Mutating a nanobody against a ribosomal protein bS18 acetyltransferase

The nanobody covered a lysine-bearing helix and neighbouring loops near the N terminus of its target, the [ribosomal protein bS18]-alanine N-acetyltransferase from Paracoccaceae. All structures and binding effects here were computed, and none was tested experimentally.

Target sequence: MTPKQMAKIHALSFKEPRPWSVKEFADLLASPHTHIVTSDNGFAFVQIAGPEAELLTIAVHPCARRNGEGSNLLKNVLGTAEAAQCEEIFLEVVETNEPAIALYHAYGFENRATRKDYYNGPNGVKSHAVVMHKKL

Starting nanobody: QVQLAETGGGLVQPGGARTLSCAASESVSSFVFMGWYRQAPGKPRELVAEIDDDGIINYGDSLKGRFTISRDNAANTVNLQMNNLAPEDTALYYCNAFLYVRDVLNAYWGQGTQVTVSS

In silico complex, binder last:
Amino acid sequence: MTPKQMAKIHALSFKEPRPWSVKEFADLLASPHTHIVTSDNGFAFVQIAGPEAELLTIAVHPCARRNGEGSNLLKNVLGTAEAAQCEEIFLEVVETNEPAIALYHAYGFENRATRKDYYNGPNGVKSHAVVMHKKL
Amino acid sequence: QVQLAETGGGLVQPGGARTLSCAASESVSSFVFMGWYRQAPGKPRELVAEIDDDGIINYGDSLKGRFTISRDNAANTVNLQMNNLAPEDTALYYCNAFLYVRDVLNAYWGQGTQVTVSS
Repeated sequence: MTPKQMAKIHALSFKEPRPWSVKEFADLLASPHTHIVTSDNGFAFVQIAGPEAELLTIAVHPCARRNGEGSNLLKNVLGTAEAAQCEEIFLEVVETNEPAIALYHAYGFENRATRKDYYNGPNGVKSHAVVMHKKL
Repeated sequence: QVQLAETGGGLVQPGGARTLSCAASESVSSFVFMGWYRQAPGKPRELVAEIDDDGIINYGDSLKGRFTISRDNAANTVNLQMNNLAPEDTALYYCNAFLYVRDVLNAYWGQGTQVTVSS
């Protein structure tokens, strides 16, 4: 999966927060601190910094979402963090993304904090981010 | 403002053929991806075919060989040739394109054109 293909999937999946650029995905692939997990129609990036991991993004092509691909990507993200001996993993998600939040809760993430007016939405409307956390 | 307009839909007999065209307000060579999706009643939208700015083509599952996508720079269209049509190909067919705005890909959609394969 190329940075151009990742940017396409991201652009179909996200409006708030904004989709990421081809350059941003190329930079993540080049970083020694980030790890990609892929599926047939999706990907995720996890950043590892000592005992802490962060799920940076997870996306599946919206016209190919089936058979629990998002769940499988998340399982592999958790496995990557565990293999790196991380003690915890974090993520940030816009509070209105109820399906993603429900998925994260199902895999043992808990709400840790709210970042007020963190994401810029359409017409200058800002949205809160939920910081979620899981002990590994 | 990017505008995409589909033409070529309509009623087709089983085993028949049809060409869909997507006209764009921008040069078709400027899009990073351009292609076709379809949505049958009660089903999710699915990829039919797409062509990228390097000429790489992707087809939806089991559609290669029956469906052919091509770019026509002279007509400024992206065309979908559909052969050996069957009732399961009945769907609303959407043109889709991606263009950079600054450094981020933006997705654009047409309104769709209906293809109905009679039984």

Numbering is sequential along each chain and follows no antibody scheme. At the start, the binder's CDR1 laid Val32 and Phe33 against target Lys4, with Phe33 also reaching Lys8. In CDR2, Asp52, Asp53 and Asp54 formed salt bridges with Lys4, and Glu50 with Lys8. CDR3 met the helix and target Pro19 and Val22, while framework residues lay against target His61 and Cys63. Each mutant of the binder was made from and compared with the incumbent, the best design so far.

1. Glutamine in place of Phe33, with isoleucine in place of Leu105, likely diminished binding greatly, according to the model. Phe33 had rested against target Lys4 and Lys8, and Leu105 against Ala7. The mutant had no reliable pose, so its contacts were unknown, but glutamine plausibly covered the lysines' hydrocarbon stems less well than a ring.

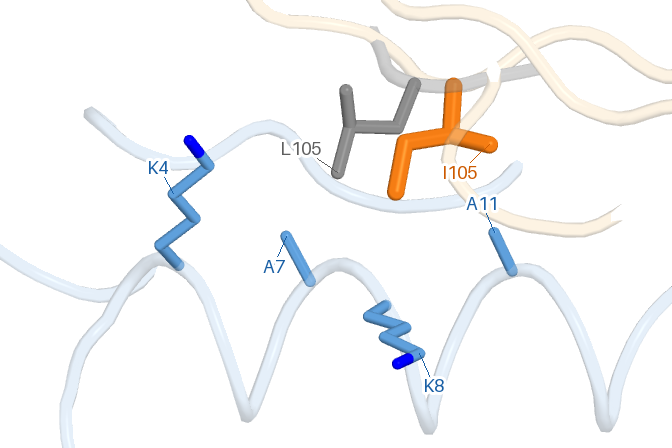
Isoleucine in place of Leu105 near target Lys4, Ala7, Lys8 and Ala11, with the old side chain gray, the new one orange and target residues blue. Dashes in these pictures mark polar contacts in a single prediction; some don't hold up in repeat predictions, and the text doesn't count them.

2. With serine in place of Asp52 and histidine in place of Phe98, the binder was predicted to hold far more loosely than the incumbent. Serine removed a charge paired with target Lys4, and histidine brought polarity where Phe98 had covered target Lys8, Ala11 and Leu12. Either might explain why no clear binding mode emerged.

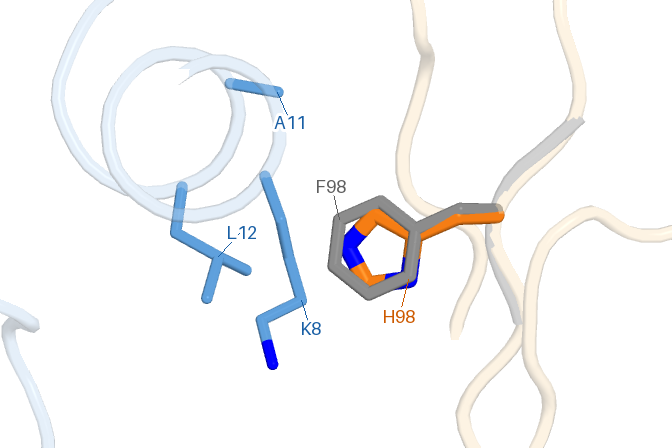
Histidine in place of Phe98, overlaid on the incumbent's pose beside target Lys8, Ala11 and Leu12.

3. For serine in place of Asp52, valine in place of Tyr100 and phenylalanine in place of Leu105, the computed verdict was much weaker binding. The original residues had engaged target Lys4, Val22 and Ala7, respectively. The new complex was uncertain, though a lost salt bridge and crowding near Ala7 were reasonable suspects.

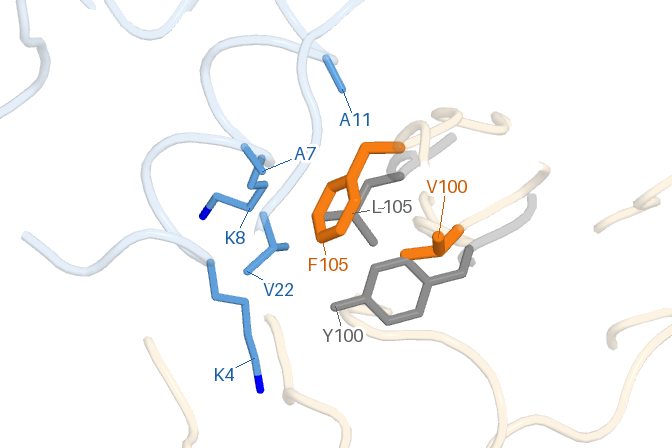
Phenylalanine in place of Leu105 and valine in place of Tyr100, near target Ala7 and Val22.

4. With histidine in place of Phe33, alanine in place of Phe98 and methionine in place of Leu105, predicted affinity fell steeply. All three positions had pressed against the target helix, and the mutant could not be placed dependably. Alanine probably left much of the surface around target Ala11 and Leu12 uncovered.

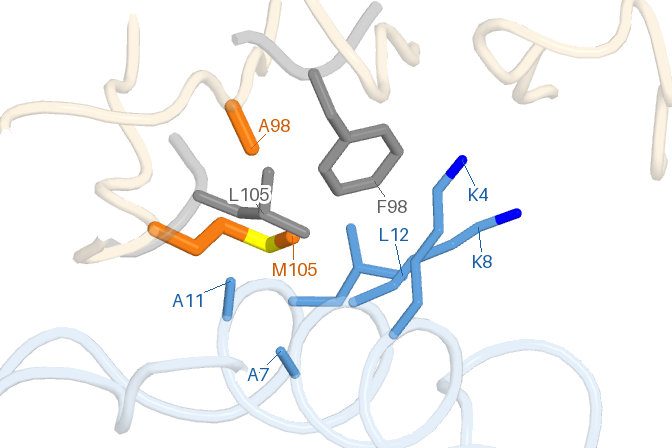
Methionine in place of Leu105 and alanine in place of Phe98, near target Ala7, Ala11 and Leu12.

5. The change was valine in place of both Phe33 and Asp52, and the modelled hold became far looser. Target Lys4 had lain against the ring and paired with the carboxylate. No trustworthy pose emerged, but a short, neutral valine could be expected to reproduce neither interaction.

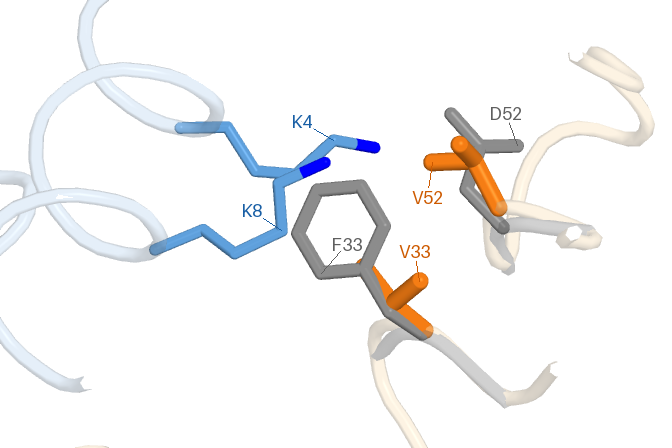
Valine in place of Phe33 and Asp52, overlaid on the incumbent's pose beside target Lys4 and Lys8.

6. Introducing proline in place of Asp103 and tyrosine in place of Ala107 severely compromised predicted affinity. The old residues had only grazed target Ser21 and Leu12, respectively, and the mutant's placement was unresolved, so contacts did not explain the loss. Proline's rigidity or tyrosine's bulk may have reshaped CDR3.

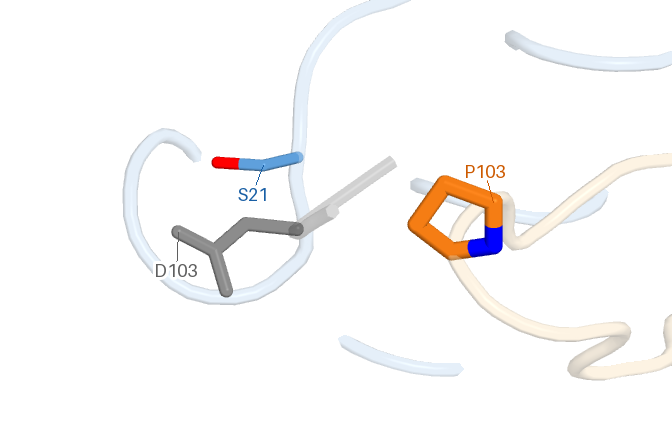
Proline in place of Asp103, overlaid on the incumbent's pose beside target Ser21.

7. The model suggested that histidine in place of Val104 and tyrosine in place of Leu105 diminished binding. The aliphatic pair had sat against target Pro19 and Ala7. Rigid, partly polar rings perhaps suited these small nonpolar surfaces less well, although there was no dependable structure to check.

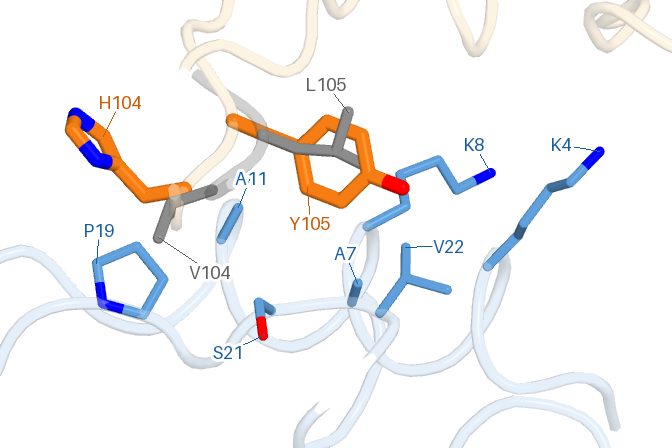
Tyrosine in place of Leu105 and histidine in place of Val104, near target Ala7, Pro19 and Val22.

8. With histidine in place of Asp53 and isoleucine in place of Leu105, the modelled grip was far looser than the incumbent's. Asp53 had paired with target Lys4, and Leu105 had touched Ala7. The new contacts were undetermined. Histidine may have sat poorly beside lysine, or isoleucine's branch near the backbone may have spoiled the packing.

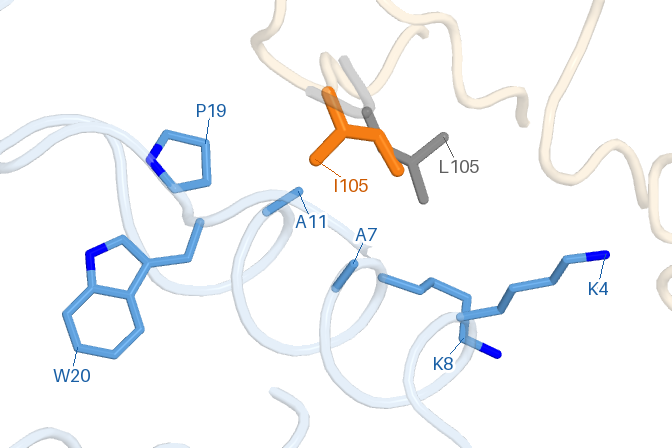
Isoleucine in place of Leu105, near target Ala7, Lys8, Pro19 and Trp20.

9. Aspartate in place of Glu50, serine in place of Asp53 and phenylalanine in place of Leu105 drew a prediction of greatly weakened binding. The partners of target Lys8, Lys4 and Ala7 changed together, leaving no convincing pose. Phenylalanine again might have crowded the helix, but its share could not be separated.

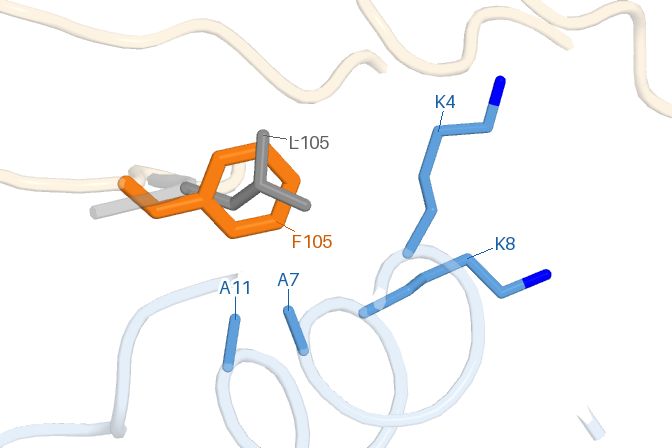
Phenylalanine in place of Leu105, overlaid on the incumbent's pose beside target Lys4, Ala7, Lys8 and Ala11.

10. With aspartate in place of Phe98 and leucine in place of Asp103, computed affinity dropped sharply. Phe98 had covered target Lys8, Ala11 and Leu12, whereas Asp103 had hardly reached Ser21. The mutant's geometry was uncertain, but burying a carboxylate against alanine and leucine would probably be costly, even with a lysine nearby.

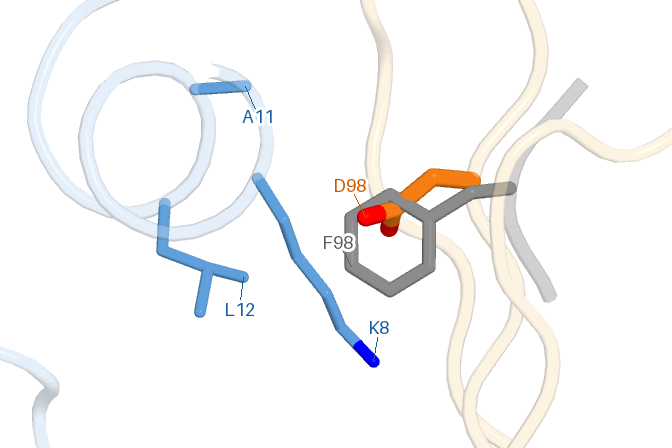
Aspartate in place of Phe98, near target Lys8, Ala11 and Leu12.

11. The mutations were glutamate in place of Asp53 and tyrosine in place of Asp103, and the predicted hold was looser. Glutamate kept the charge that had paired with target Lys4, so its extra length, or the change beside target Ser21, may have mattered. The complex was too poorly defined to decide.

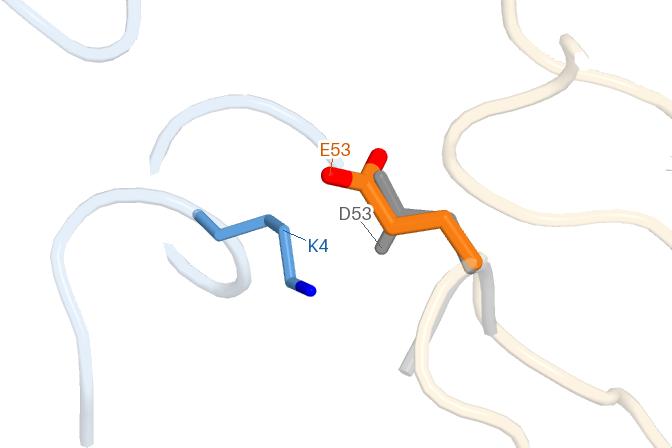
Glutamate in place of Asp53, near target Lys4.

12. Putting tyrosine in place of Phe33, glutamine in place of Glu50 and isoleucine in place of Leu105 gave a badly compromised affinity in the model. Tyrosine preserved the ring that had faced target Lys4 and Lys8. With no firm pose to inspect, the lost charge opposite Lys8 and altered branching beside target Ala7 seemed likelier causes.

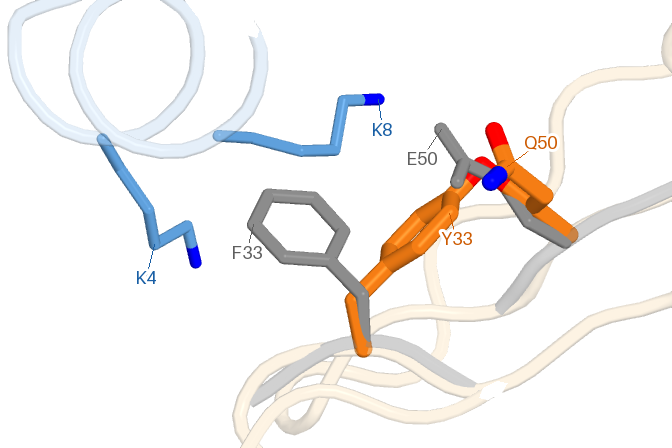
Tyrosine in place of Phe33 and glutamine in place of Glu50, overlaid on the incumbent's pose beside target Lys4 and Lys8.

13. By the model's account, asparagine in place of Asp53, serine in place of Asn58 and aspartate in place of Arg102 likely enhanced binding. Position 53 exchanged its salt bridge to target Lys4 for a hydrogen bond, while positions 58 and 102 made no lasting contact before or after. The contacts thus left the gain unexplained, though replacing arginine with an acid may have eased the approach to the lysines. This mutant became the incumbent.

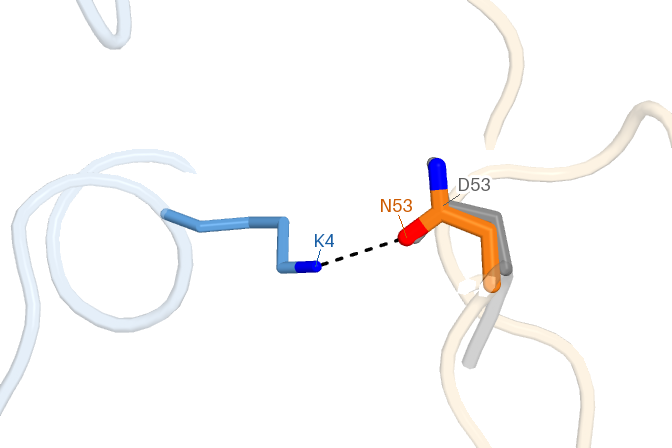
Asparagine in place of Asp53, near target Lys4.

14. With tyrosine in place of Phe33 and isoleucine in place of Tyr100, the binder was expected to hold about as tightly as the incumbent. Tyr33 kept the packing against target Lys4 and Lys8, while Ile100 lost the contact with Val22. The added hydroxyl therefore appeared tolerable and that contact dispensable, unless the effects cancelled. Neither mutation was kept.

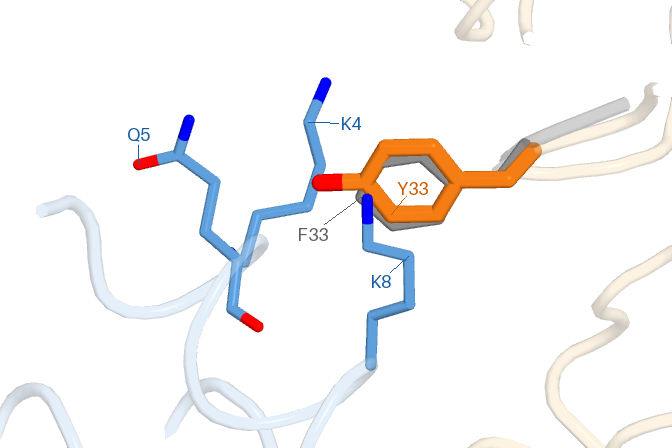
Tyrosine in place of Phe33, near target Lys4, Gln5 and Lys8.

15. For threonine in place of Ile57 and glutamate in place of Tyr100, the computed verdict was improved binding. Position 57 made no persistent contact in either form, and Glu100 only brushed target Val22, where tyrosine had packed. Binder Phe33, however, now also reached target Gln5. A small shift in seating or the added negative charge may have helped. Both mutations were carried forward.

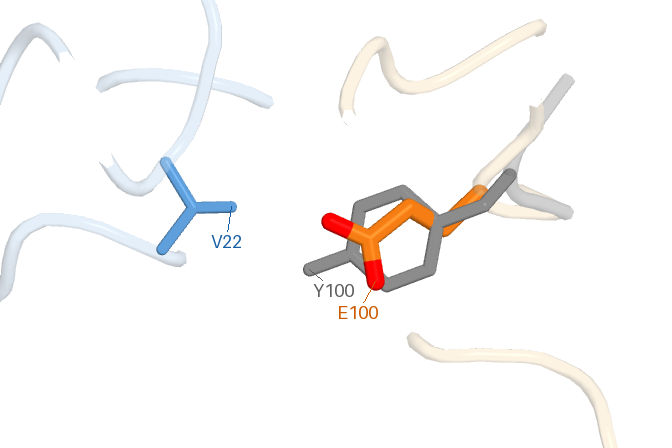
Glutamate in place of Tyr100, near target Val22.

16. With tryptophan in place of both Phe98 and Glu100, predicted affinity went down markedly. In the incumbent, Phe98 had lain against target Lys8 and Leu12, and Glu100 had skimmed Val22. The mutant found no assured placement. An indole may have been too large at 98, and the lost charge at 100 could have contributed.

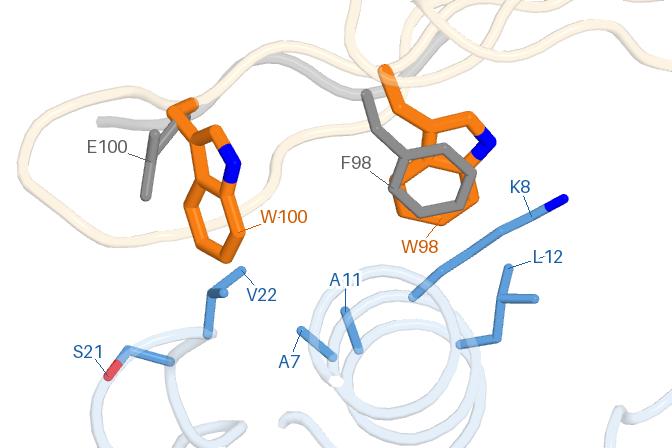
Tryptophan in place of Phe98 and Glu100, near target Lys8, Ala11, Leu12 and Val22.

17. The changes were aspartate in place of Glu50 and methionine in place of Val104, and the modelled hold tightened. Asp50 gave up packing against target Lys8 but kept the salt bridge. Where the incumbent's Val104 had scarcely met target Pro19, Met104 lay along Pro19, Trp20 and Ser21. Its flexible reach was the likelier source of the gain, though it was not tested alone. Both mutations entered the incumbent.

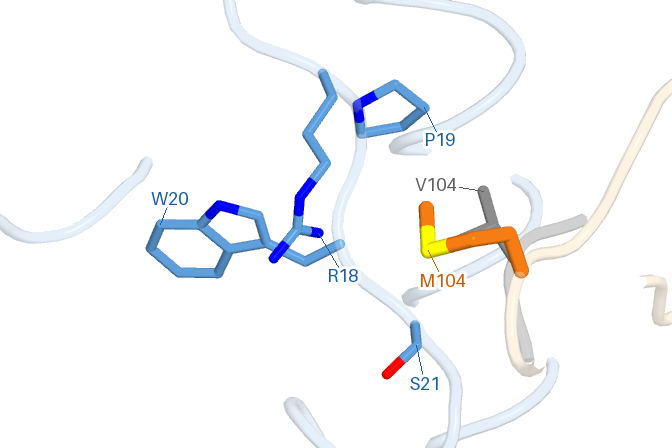
Methionine in place of Val104, near target Arg18, Pro19, Trp20 and Ser21.

18. Introduced together, histidine in place of Phe33 and phenylalanine in place of Leu105 greatly reduced computed affinity. Phe33 had been covering target Lys4, Gln5 and Lys8, while Leu105 by now nestled among Ala7, Lys8 and Val22. No credible pose remained, perhaps because histidine was too polar for the first site or phenylalanine too bulky for the second. The incumbent stood.

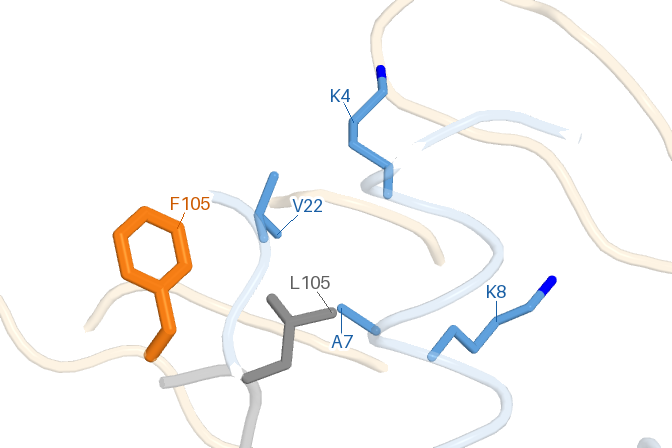
Phenylalanine in place of Leu105, overlaid on the incumbent's pose beside target Lys4, Ala7, Lys8 and Val22.

The best design overall was mutant 17, predicted to bind far better than the starting nanobody. It had acquired Asp50, Asn53, Thr57, Ser58, Glu100, Asp102 and Met104, and its interface was modelled with confidence.

Final nanobody: QVQLAETGGGLVQPGGARTLSCAASESVSSFVFMGWYRQAPGKPRELVADIDNDGITSYGDSLKGRFTISRDNAANTVNLQMNNLAPEDTALYYCNAFLEVDDMLNAYWGQGTQVTVSS

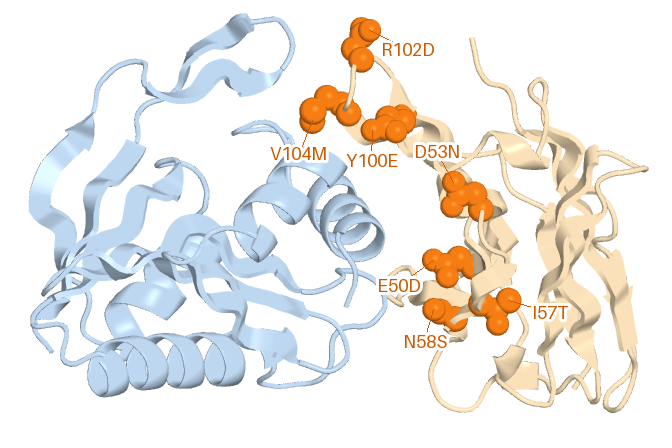
The whole final complex, with the target pale blue, the binder pale orange and side chains that differ from the start as orange spheres.

The predictions favored a binder that met both the charged tips and the hydrocarbon stems of the target's lysines. Binder Asp52, Asp54 and Asn53 gave Lys4 acidic or hydrogen-bonding partners, Asp50 paired with Lys8, and Val32 and Phe33 supplied packing, with tyrosine apparently acceptable at 33. In CDR3, they favored phenylalanine at 98 over target Ala11 and Leu12, leucine at 105 beside Ala7, and a long, flexible nonpolar side chain at 104 along the Pro19 loop. Acids at binder positions 100 and 102 accompanied gains despite little or no contact.

The framework contacts were never probed by mutation. In the final model, binder Tyr37 hydrogen-bonded to target His61 and joined Arg45 and Leu47 against target Cys63, while binder Asp61 formed a salt bridge with target Arg66.

The predictions argued against replacing binder Phe98, Leu105 or Asp103, removing the charge at 50 or 52, or putting glutamine, histidine or valine at 33. Because every mutant combined mutations, each of these preferences remained an inference.